Substitutions in an antibody Fv against a Cyclobacteriaceae plasmid stabilization system protein

Target sequence: MDYEVIWTDRAFRSFEEICDYLFNFFGEKELEKFINRANSLIETIALDPRIFKKLEGREHVHHGFLHQNTTLFYKVNENEKRVYLLLFWDNRQNPFRLGLEIN

Starting Fv, with VH and VL each numbered sequentially: VH: EVQLVESGGGVVQPGRSLRLSCAASGFKFEYYRMHWVRQAPGKGLEWVAVISRILDRTYYADSVKGRFTISRDNSKSTLYLQMNNLRAEDTAVYYCARNFYEGSGSSKGNPYSLLYWGQGTLVTVSS VL: QSVLTQPPSVSAAPGQKVTISCSGSSSNIGSSSVSWYQQLPGTAPKLLIYDNSKRRSGIPDRFSGSKSGTSATLGITGLQTGDEADYYCGTYDSSNDTNVFGGGTKLTVL

This is the structural model for those sequences.
């Protein structure tokens, strides 16, 4: 049974910011790769949200990698059968804000 | 070759509804925010609405908020504008437009820069 | 009523130079990059300049753009009769979360 995926506003905004950045600096092919990897990662998480490791110090927060520069942070609610997407993070864009974005 | 073709314009009475369509081709429609922009006869450009790449998040000009609904069907590469409770001041040519991004750019861009425009469809709201 | 202010018209002779101004505020031109659009009679607008000063591919170098503070300028040199058009500046306005255009400037080549 698939988990329902819920996009937080922060996850949506960070996804869009990465899309704009990748398109502006690297063009359509890099944007396409990011979108495809994000979709595949989200589908994998929806089928088995425990497939990726928990973030150290945050028992309910997991992280999965799209590629070496980009990470998706998410939270699982087992009672609701929901996965909450929390943040897309790409260290090429603005790496100093990671600690402030995950709560 | 990128093409945007609007349709669905016409003459309607105040208080009535119209639905505009914009058929897109020549690019991966799902990768782009899409916009509607209108131009009343003899007047300047007025931005109307935008819809996001994913999750269909929408934003509207105050002049149309609550009356107009932008939507998209990525499987048909088509953008829509549902216009309800039309008023005389809604009389305009309606353009659909696609965001512009310059690959290899190093500058902070305007996220609403519009590179490709359709030819427009005329909506006339008149008694 | 436009958020961005442009002169309603400008004119100059063929071969001359003209500039078109666009005045805004810190919430728009002051914080976001400016685009310029050309609209020939009976046609859809066409992007000329993006990111304040960069020309779209295929636009001749006699078109130029610049930005200073809360104002932007489109420059056109070597005017040709085919340059007769309406010209619009546009940018994002963070105070309203909207895209905004100037009121447009009609260029006449006499």
């Amino acid at each position: 049974m698939d988990y329902e995926v819920i996009w937080t506003d922060r996850a949506f905004r960070s996804f869009e910011e990465i899309c704009d950045y990748l398109f502006n600096f690297f063009g359509e092919k890099e944007l396409e790769k990011f979108i495809n990897r994000a979709n595949s990662l989200i589908e994998t998480i929806a089928l088995d949200p425990r497939i990726f490791k928990k973030l150290e110090g945050r028992e309910h927060v997991h992280h999965g990698f799209l590629h070496q520069n980009t990470t998706l942070f998410y939270k699982v609610n087992e009672n609701e059968k929901r996965v909450y997407l929390l943040l897309f993070w790409d260290n090429r864009q603005n790496p100093f804000r990671l600690g402030l974005e995950i709560n | 070759e990128v093409q945007l073709v609007e349709s669905g314009g016409g003459v309607v009475q105040p208080g009535r509804s119209l639905r505009l369509s914009c058929a897109a081709s020549g690019f991966k429609f799902e990768y782009y925010r899409m916009h509607w922009v209108r131009q009343a006869p003899g007047k300047g450009l007025e931005w109307v609405a935008v819809i996001s790449r994913i999750l269909d998040r929408t934003y509207y000009a105050d002049s149309v908020k609550g009356r107009f609904t932008i939507s998209r069907d990525n499987s048909k590469s088509t953008l829509y504008l549902q216009m309800n409770n039309l008023r005389a001041e809604d009389t305009a040519v309606y353009y659909c437009a696609r965001n512009f991004y310059e690959g290899s750019g190093s500058s902070k861009g305007n996220p609403y820069s519009l590179l490709y425009w359709g030819q427009g469809t005329l909506v006339t709201v008149s008694s | 009523q436009s958020v961005l202010t442009q002169p309603p018209s400008v004119s100059a002779a063929p071969g001359q130079k003209v500039t078109i101004s666009c005045s805004g505020s810190s919430s728009n031109i002051g914080s976001s990059s400016v685009s310029w659009y050309q609209q020939l009679p009976g046609t859809a607008p066409k992007l000329l300049i993006y990111d304040n000063s960069k020309r779209r591919s295929g636009i001749p170098d006699r078109f130029s753009g610049s930005k200073s503070g809360t104002s932007a300028t489109l420059g056109i040199t070597g005017l040709q009769t085919g340059d007769e058009a309406d010209y619009y500046c546009g940018t994002y306005d963070s105070s309203n979360d909207t895209n905004v255009f100037g009121g447009g400037t009609k260029l006449t080549v006499l």

All structures and changes in binding described here were computed, not measured.

1. It would seem from the prediction that VH R33H left affinity for the target far lower. The arginine had formed salt bridges with target E16 and D20, and the candidate could not be placed reliably. Histidine, shorter and mostly uncharged, probably could not serve these acidic helix residues. The starting design remained the template.

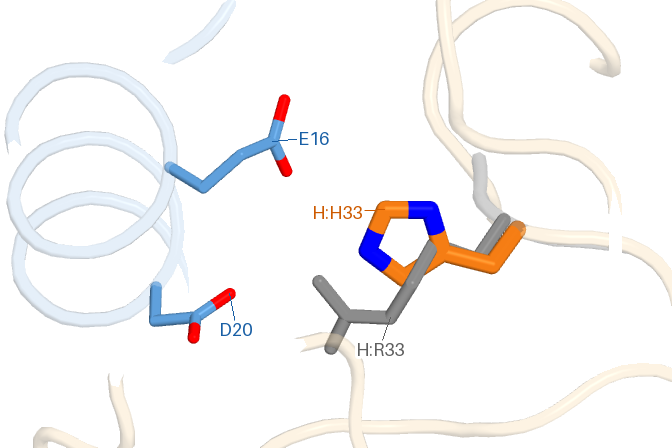
VH R33H beside target E16 and D20, with the old side chain gray, the new one orange and target residues blue. In every panel, a dashed line is a polar contact in that particular model; the text goes by what most predictions agree on, which may be fewer bonds.

2. All told, the VH Y101H candidate was predicted to bind about as well as the template. Tyrosine had hydrogen-bonded to target D20 and rested against D20 and F23. Histidine kept the F23 contact and instead touched and hydrogen-bonded to target N24, whose backbone bond with VH S104 disappeared. These exchanges may have balanced out. The template was kept.

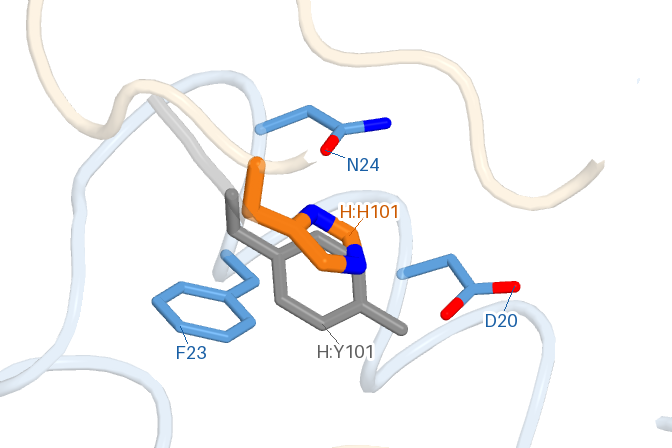
VH Y101H with target D20, F23 and N24.

3. VH P111K was likely a wash for predicted binding. The CDR-H3 proline had only grazed target D20. Lysine lay against that residue without forming a salt bridge, which may be why the added charge earned nothing. It was not adopted.

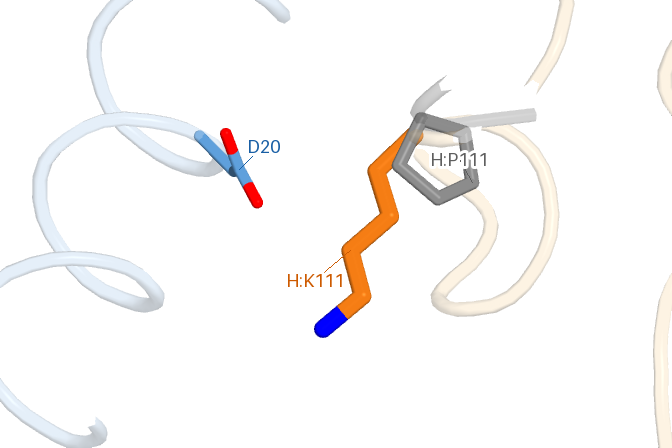
VH P111K with target D20.

4. The thing to know about VH Y101K with G103L is that the pair weakened the predicted interaction. Lysine contacted target F23 and N24 but gave up the tyrosine's hydrogen bond to D20. Leucine found no lasting contact where glycine had skimmed target F23, N24, F25 and G27, and the backbone bond from VH S104 to target N24 was lost. Either substitution could have been responsible, and both were dropped.

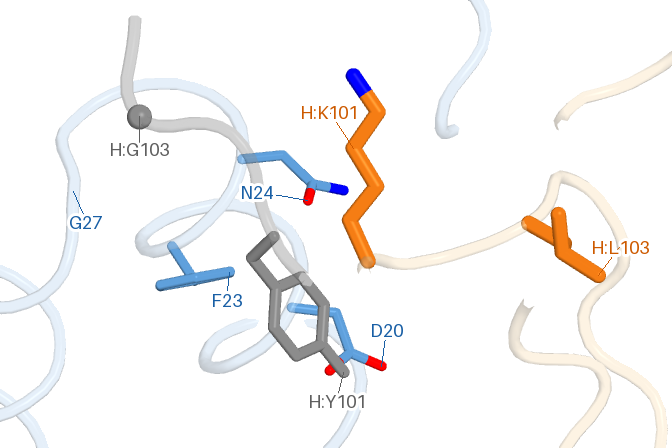
VH Y101K and G103L with target D20, F23, N24 and G27.

5. On the matter of VH Y31K, predicted binding suffered badly. This CDR-H1 tyrosine had lain against target E32 and I35 and hydrogen-bonded to E32. With lysine, no dependable complex emerged. Despite the nearby acid, a charged tip may have been a poor fit beside the nonpolar target I35. The template stood.

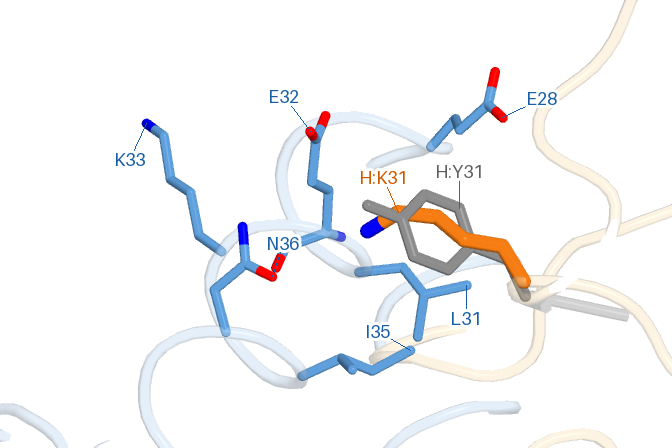
VH Y31K, laid onto the earlier design's pose, with target E28, L31, E32, K33, I35 and N36.

6. Benchmarked against the template, the VH Y32W candidate ranked lower for predicted binding and was discarded. Tryptophan preserved the contact with target F23 but not the hydrogen bond to E28, and VH S104 lost its backbone bond with target N24. The tyrosine's hydroxyl and smaller ring seemed to suit this spot better.

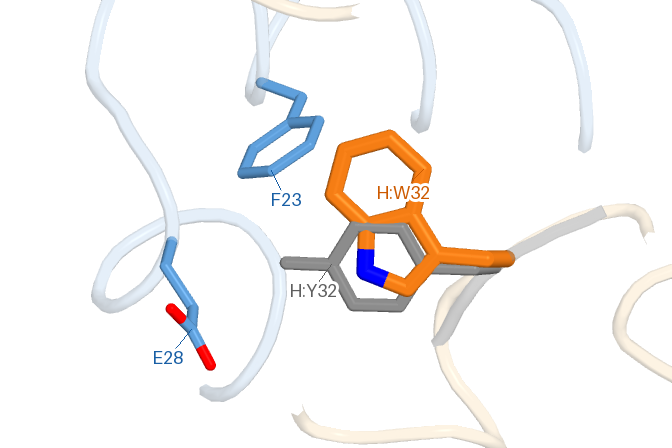
VH Y32W with target F23 and E28.

7. It would seem that VH R53I with S107V left predicted affinity far lower. R53, in CDR-H2, had made salt bridges with target E16 and D20 and touched C19, whereas VH S107 had no consistent contact. The candidate's placement was uncertain. Losing the charge was the likelier cause, though this pair could not establish that. Neither was kept.

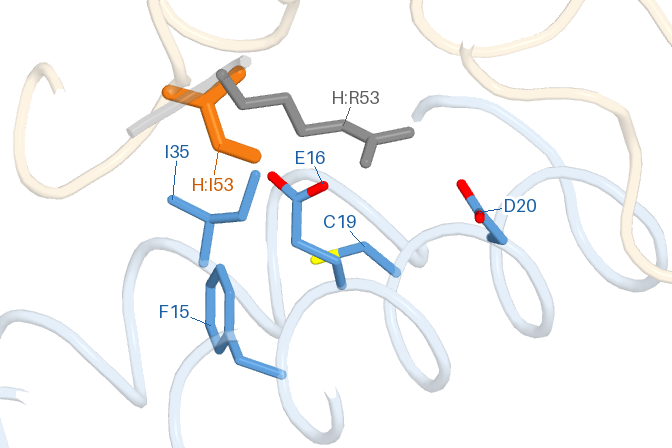
VH R53I with target F15, E16, C19, D20 and I35.

8. All told, the candidate carrying VH R57L and Y59S was predicted to bind much more weakly. The arginine had paired with target D9 and leaned on F12, which the tyrosine only brushed. No trustworthy binding mode was found. Leucine cannot form a salt bridge, a plausible cause, although the serine may have contributed. The template was unchanged.

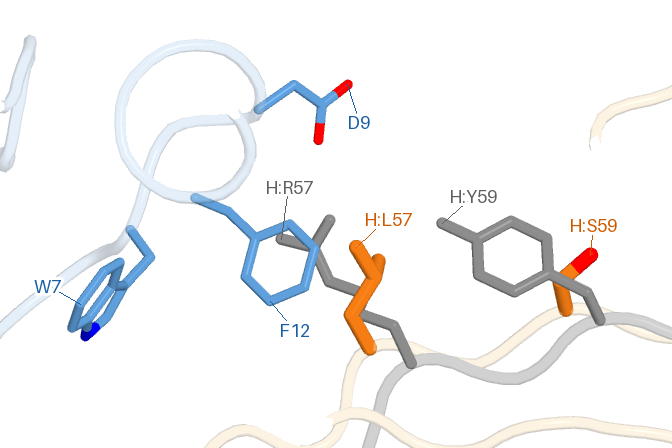
VH R57L and Y59S with target W7, D9 and F12.

9. VH R53K with I54T was likely a major setback for predicted binding, and was rejected. Lysine retained the charge facing target E16 and D20, but has less reach and fewer hydrogen-bond donors than arginine. Threonine put a hydroxyl where isoleucine had nestled against target W7, F12 and F15. Without a credible model of the complex, either change could explain the loss.

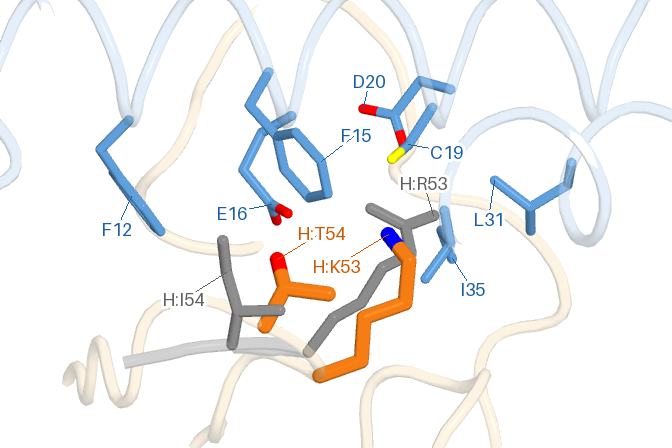
VH R53K and I54T, laid onto the earlier design's pose, with target F12, F15, E16, C19, D20, L31 and I35.

10. The thing to know about VH Y101H with E102F is that the pair weakened the modelled interaction. Histidine again bonded to target N24 in place of D20, but now left F23 too. Phenylalanine, replacing a glutamate that hardly met the target, lay against D20 and made a backbone hydrogen bond to N24. Since Y101H alone had been neutral, E102F probably caused the decline, perhaps by setting a nonpolar ring against an acid. Both were set aside.

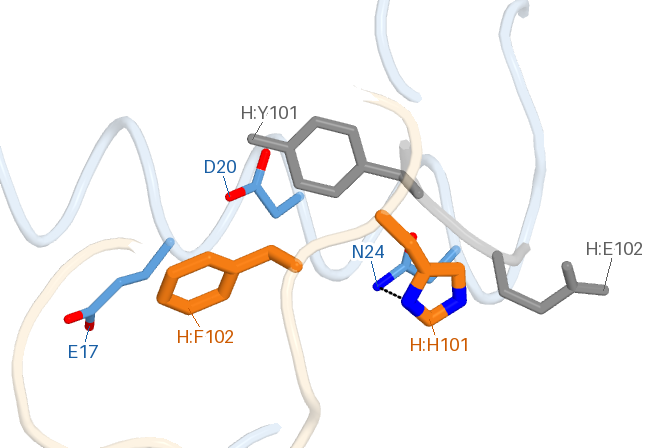
VH Y101H and E102F, with the old binder laid onto the new pose, beside target E17, D20 and N24.

11. On the matter of VH R57I, predicted binding suffered severely. The arginine had engaged target D9 and F12, and the isoleucine candidate could not be positioned with confidence. This lone substitution suggested that a nonpolar side chain could not make up for the salt bridge to D9. The arginine stayed.

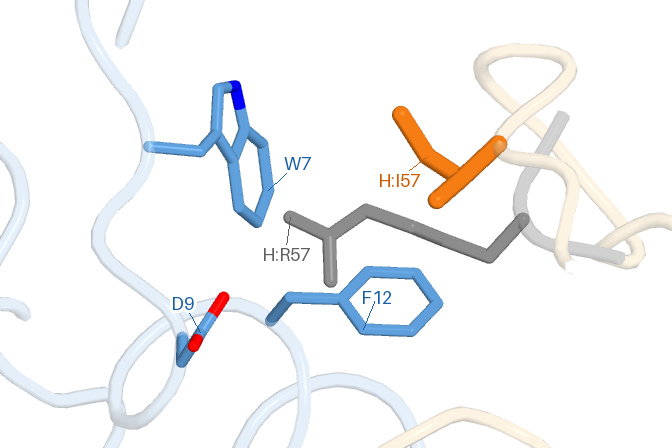
VH R57I with target W7, D9 and F12.

12. Benchmarked against the template, the VH Y31L candidate ranked higher for predicted binding. Leucine gave up the hydrogen bond to target E32 and the contact with I35, settling against E28 and E32. VH K28 now met target E32 and VH P111 met target D20, although VH E30 came close to the like-charged E32. Given lysine's earlier result, a compact, uncharged side chain may have let the loop seat better. This candidate became the template.

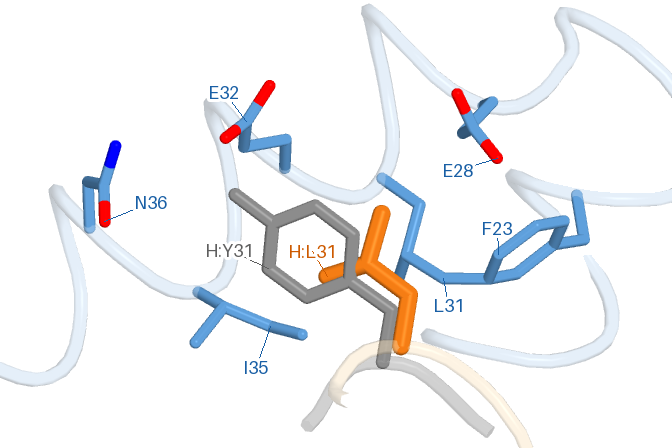
VH Y31L with target F23, E28, L31, E32, I35 and N36.

13. It would seem that VH G103R with L114R left predicted affinity higher. Both CDR-H3 positions had contributed little or no contact. Now R103 hydrogen-bonded to the backbone of target F26 and R114 to target N24, while VH K28 gained a backbone hydrogen bond to target E28. Long hydrogen-bond donors plausibly suited this end of the target helix, though neither could be credited alone. Both joined Y31L in the template.

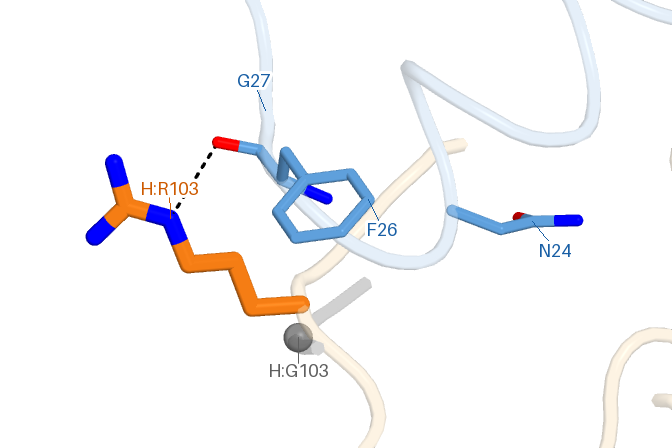
VH G103R with target N24, F26 and G27.

14. All told, the candidate with VH R57F and Y101W was predicted to bind far more weakly. Phenylalanine kept target F12 but lost the salt bridge to D9. Tryptophan traded the hydrogen bond to target D20 for one to the F23 backbone, and lay against F23 and G27. VH K28 also let go of target E28, and VH R53 no longer pressed against target E16. The missing salt bridge echoed R57I, but tryptophan may have shared the blame. Neither was retained.

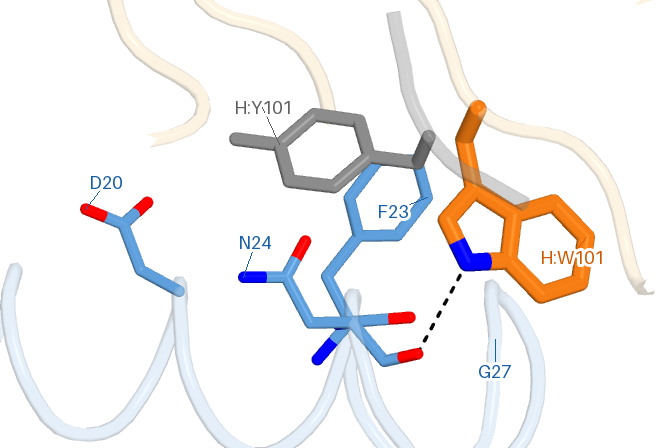
VH Y101W with target D20, F23, N24 and G27.

15. VH R53P was likely a large setback for predicted binding. Proline made no lasting contact, forfeiting the salt bridges to target E16 and D20 and the contact with C19, and may have distorted the loop. VH I54 shifted from target W7 to I35. A new hydrogen bond from VH Y112 to target E16 and a salt bridge from VL D97 to target R13 apparently could not compensate. The template was kept.

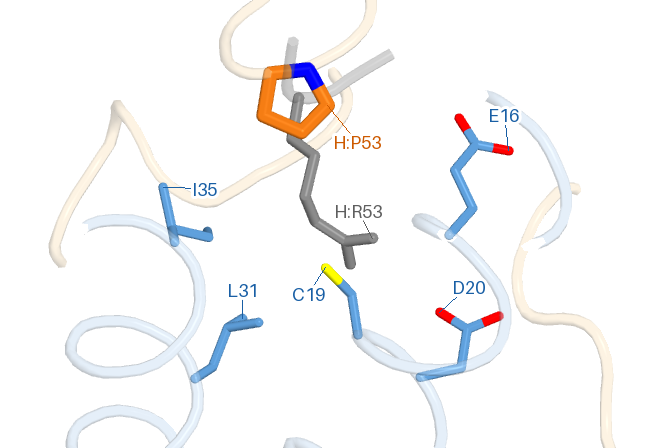
VH R53P with target E16, C19, D20, L31 and I35.

16. The thing to know about VH S52T with R103G is that the pair left the predicted interaction about the same. Threonine touched target F12 as serine had. Glycine lost the bond to the target F26 backbone, while VH G105 gained a backbone bond with target N24 and VH I54 met target F12. R103 may therefore have been dispensable, unless threonine masked its loss. The template kept S52 and R103.

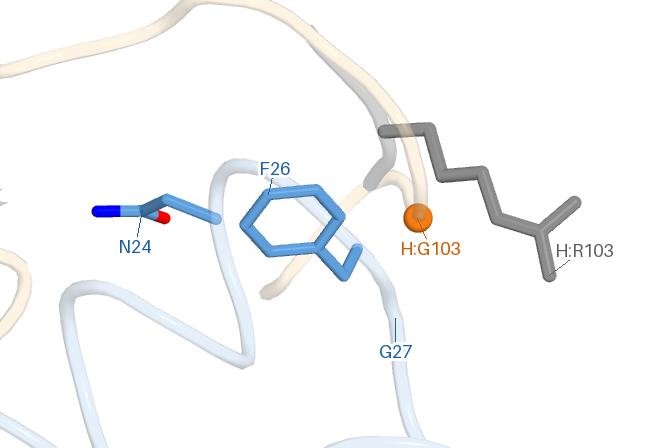
VH R103G with target N24, F26 and G27.

17. On the matter of VH F27V, predicted binding was essentially unaffected. Both side chains made only glancing contact with target E28, so there was probably little to gain or lose. The substitution was not carried forward.

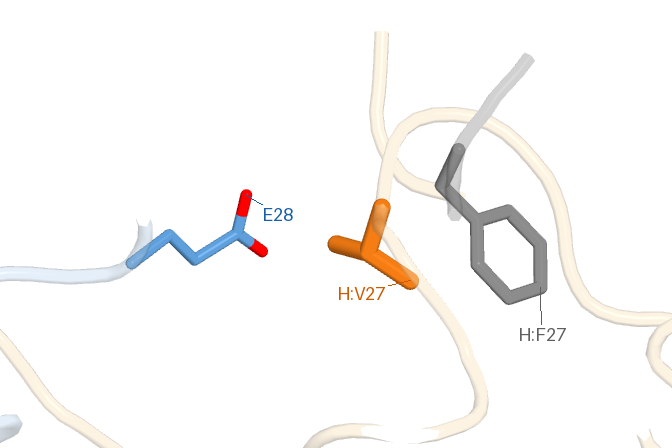
VH F27V with target E28.

18. Benchmarked against the template, the candidate with VH S52I and R57N ranked far lower for predicted binding. Isoleucine added a contact with target E16 to the one with F12. Asparagine still touched F12 but lost the salt bridge to D9, and VH I54 moved from target W7 to I35. The lost charge fitted the other results at VH 57, although extra bulk at VH 52 may also have mattered. Both were rejected.

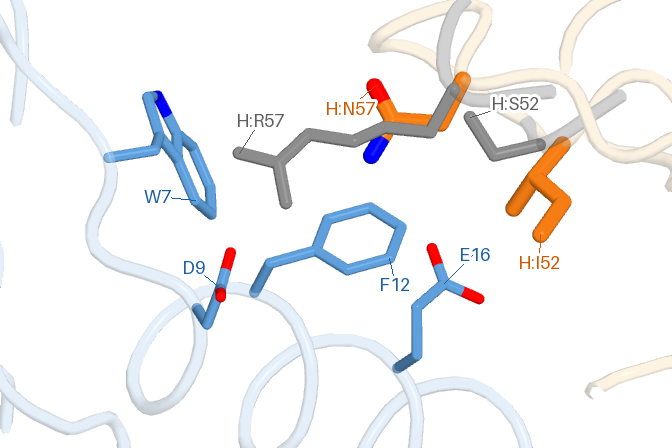
VH S52I and R57N with target W7, D9, F12 and E16.

The best design was candidate 13, carrying VH Y31L, G103R and L114R with VL unchanged. Its predicted binding was far better than that of the starting design, and its interface was modelled with moderate confidence.

Final Fv: VH: EVQLVESGGGVVQPGRSLRLSCAASGFKFELYRMHWVRQAPGKGLEWVAVISRILDRTYYADSVKGRFTISRDNSKSTLYLQMNNLRAEDTAVYYCARNFYERSGSSKGNPYSRLYWGQGTLVTVSS VL: QSVLTQPPSVSAAPGQKVTISCSGSSSNIGSSSVSWYQQLPGTAPKLLIYDNSKRRSGIPDRFSGSKSGTSATLGITGLQTGDEADYYCGTYDSSNDTNVFGGGTKLTVL

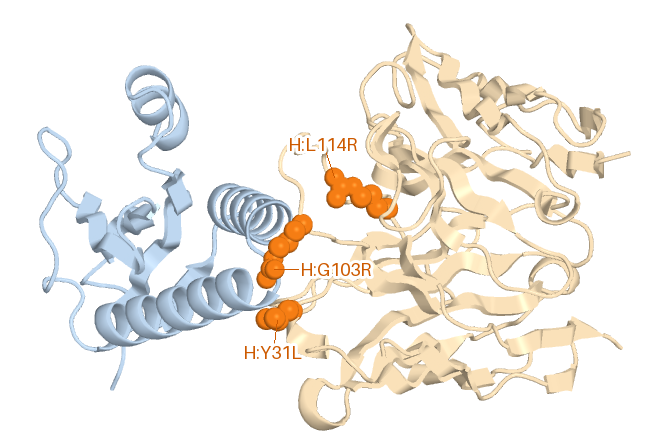
The whole final complex, with the target pale blue, the binder pale orange and side chains that differ from the start as orange spheres.

For this target, the predictions favored arginines facing an acidic helix: VH R33 and R53 against target E16 and D20, and VH R57 against target D9. Every candidate that replaced one of them fared far worse. Beside them, nonpolar VH I54 and L55 covered the aromatic patch of target W7, F12 and F15, though neither was varied alone.

In CDR-H1, the predictions preferred leucine at VH 31, against target E28 and E32, and tyrosine at VH 32, reaching target F23 and E28. In CDR-H3, they accepted tyrosine or histidine at VH 101 and favored the arginine pair at VH 103 and 114, donating hydrogen bonds to target F26 and N24, with weaker support for R103. They argued against lysine at VH 31, tryptophan at VH 32, probably phenylalanine at VH 102, and above all giving up a salt bridge to target D9, E16 or D20.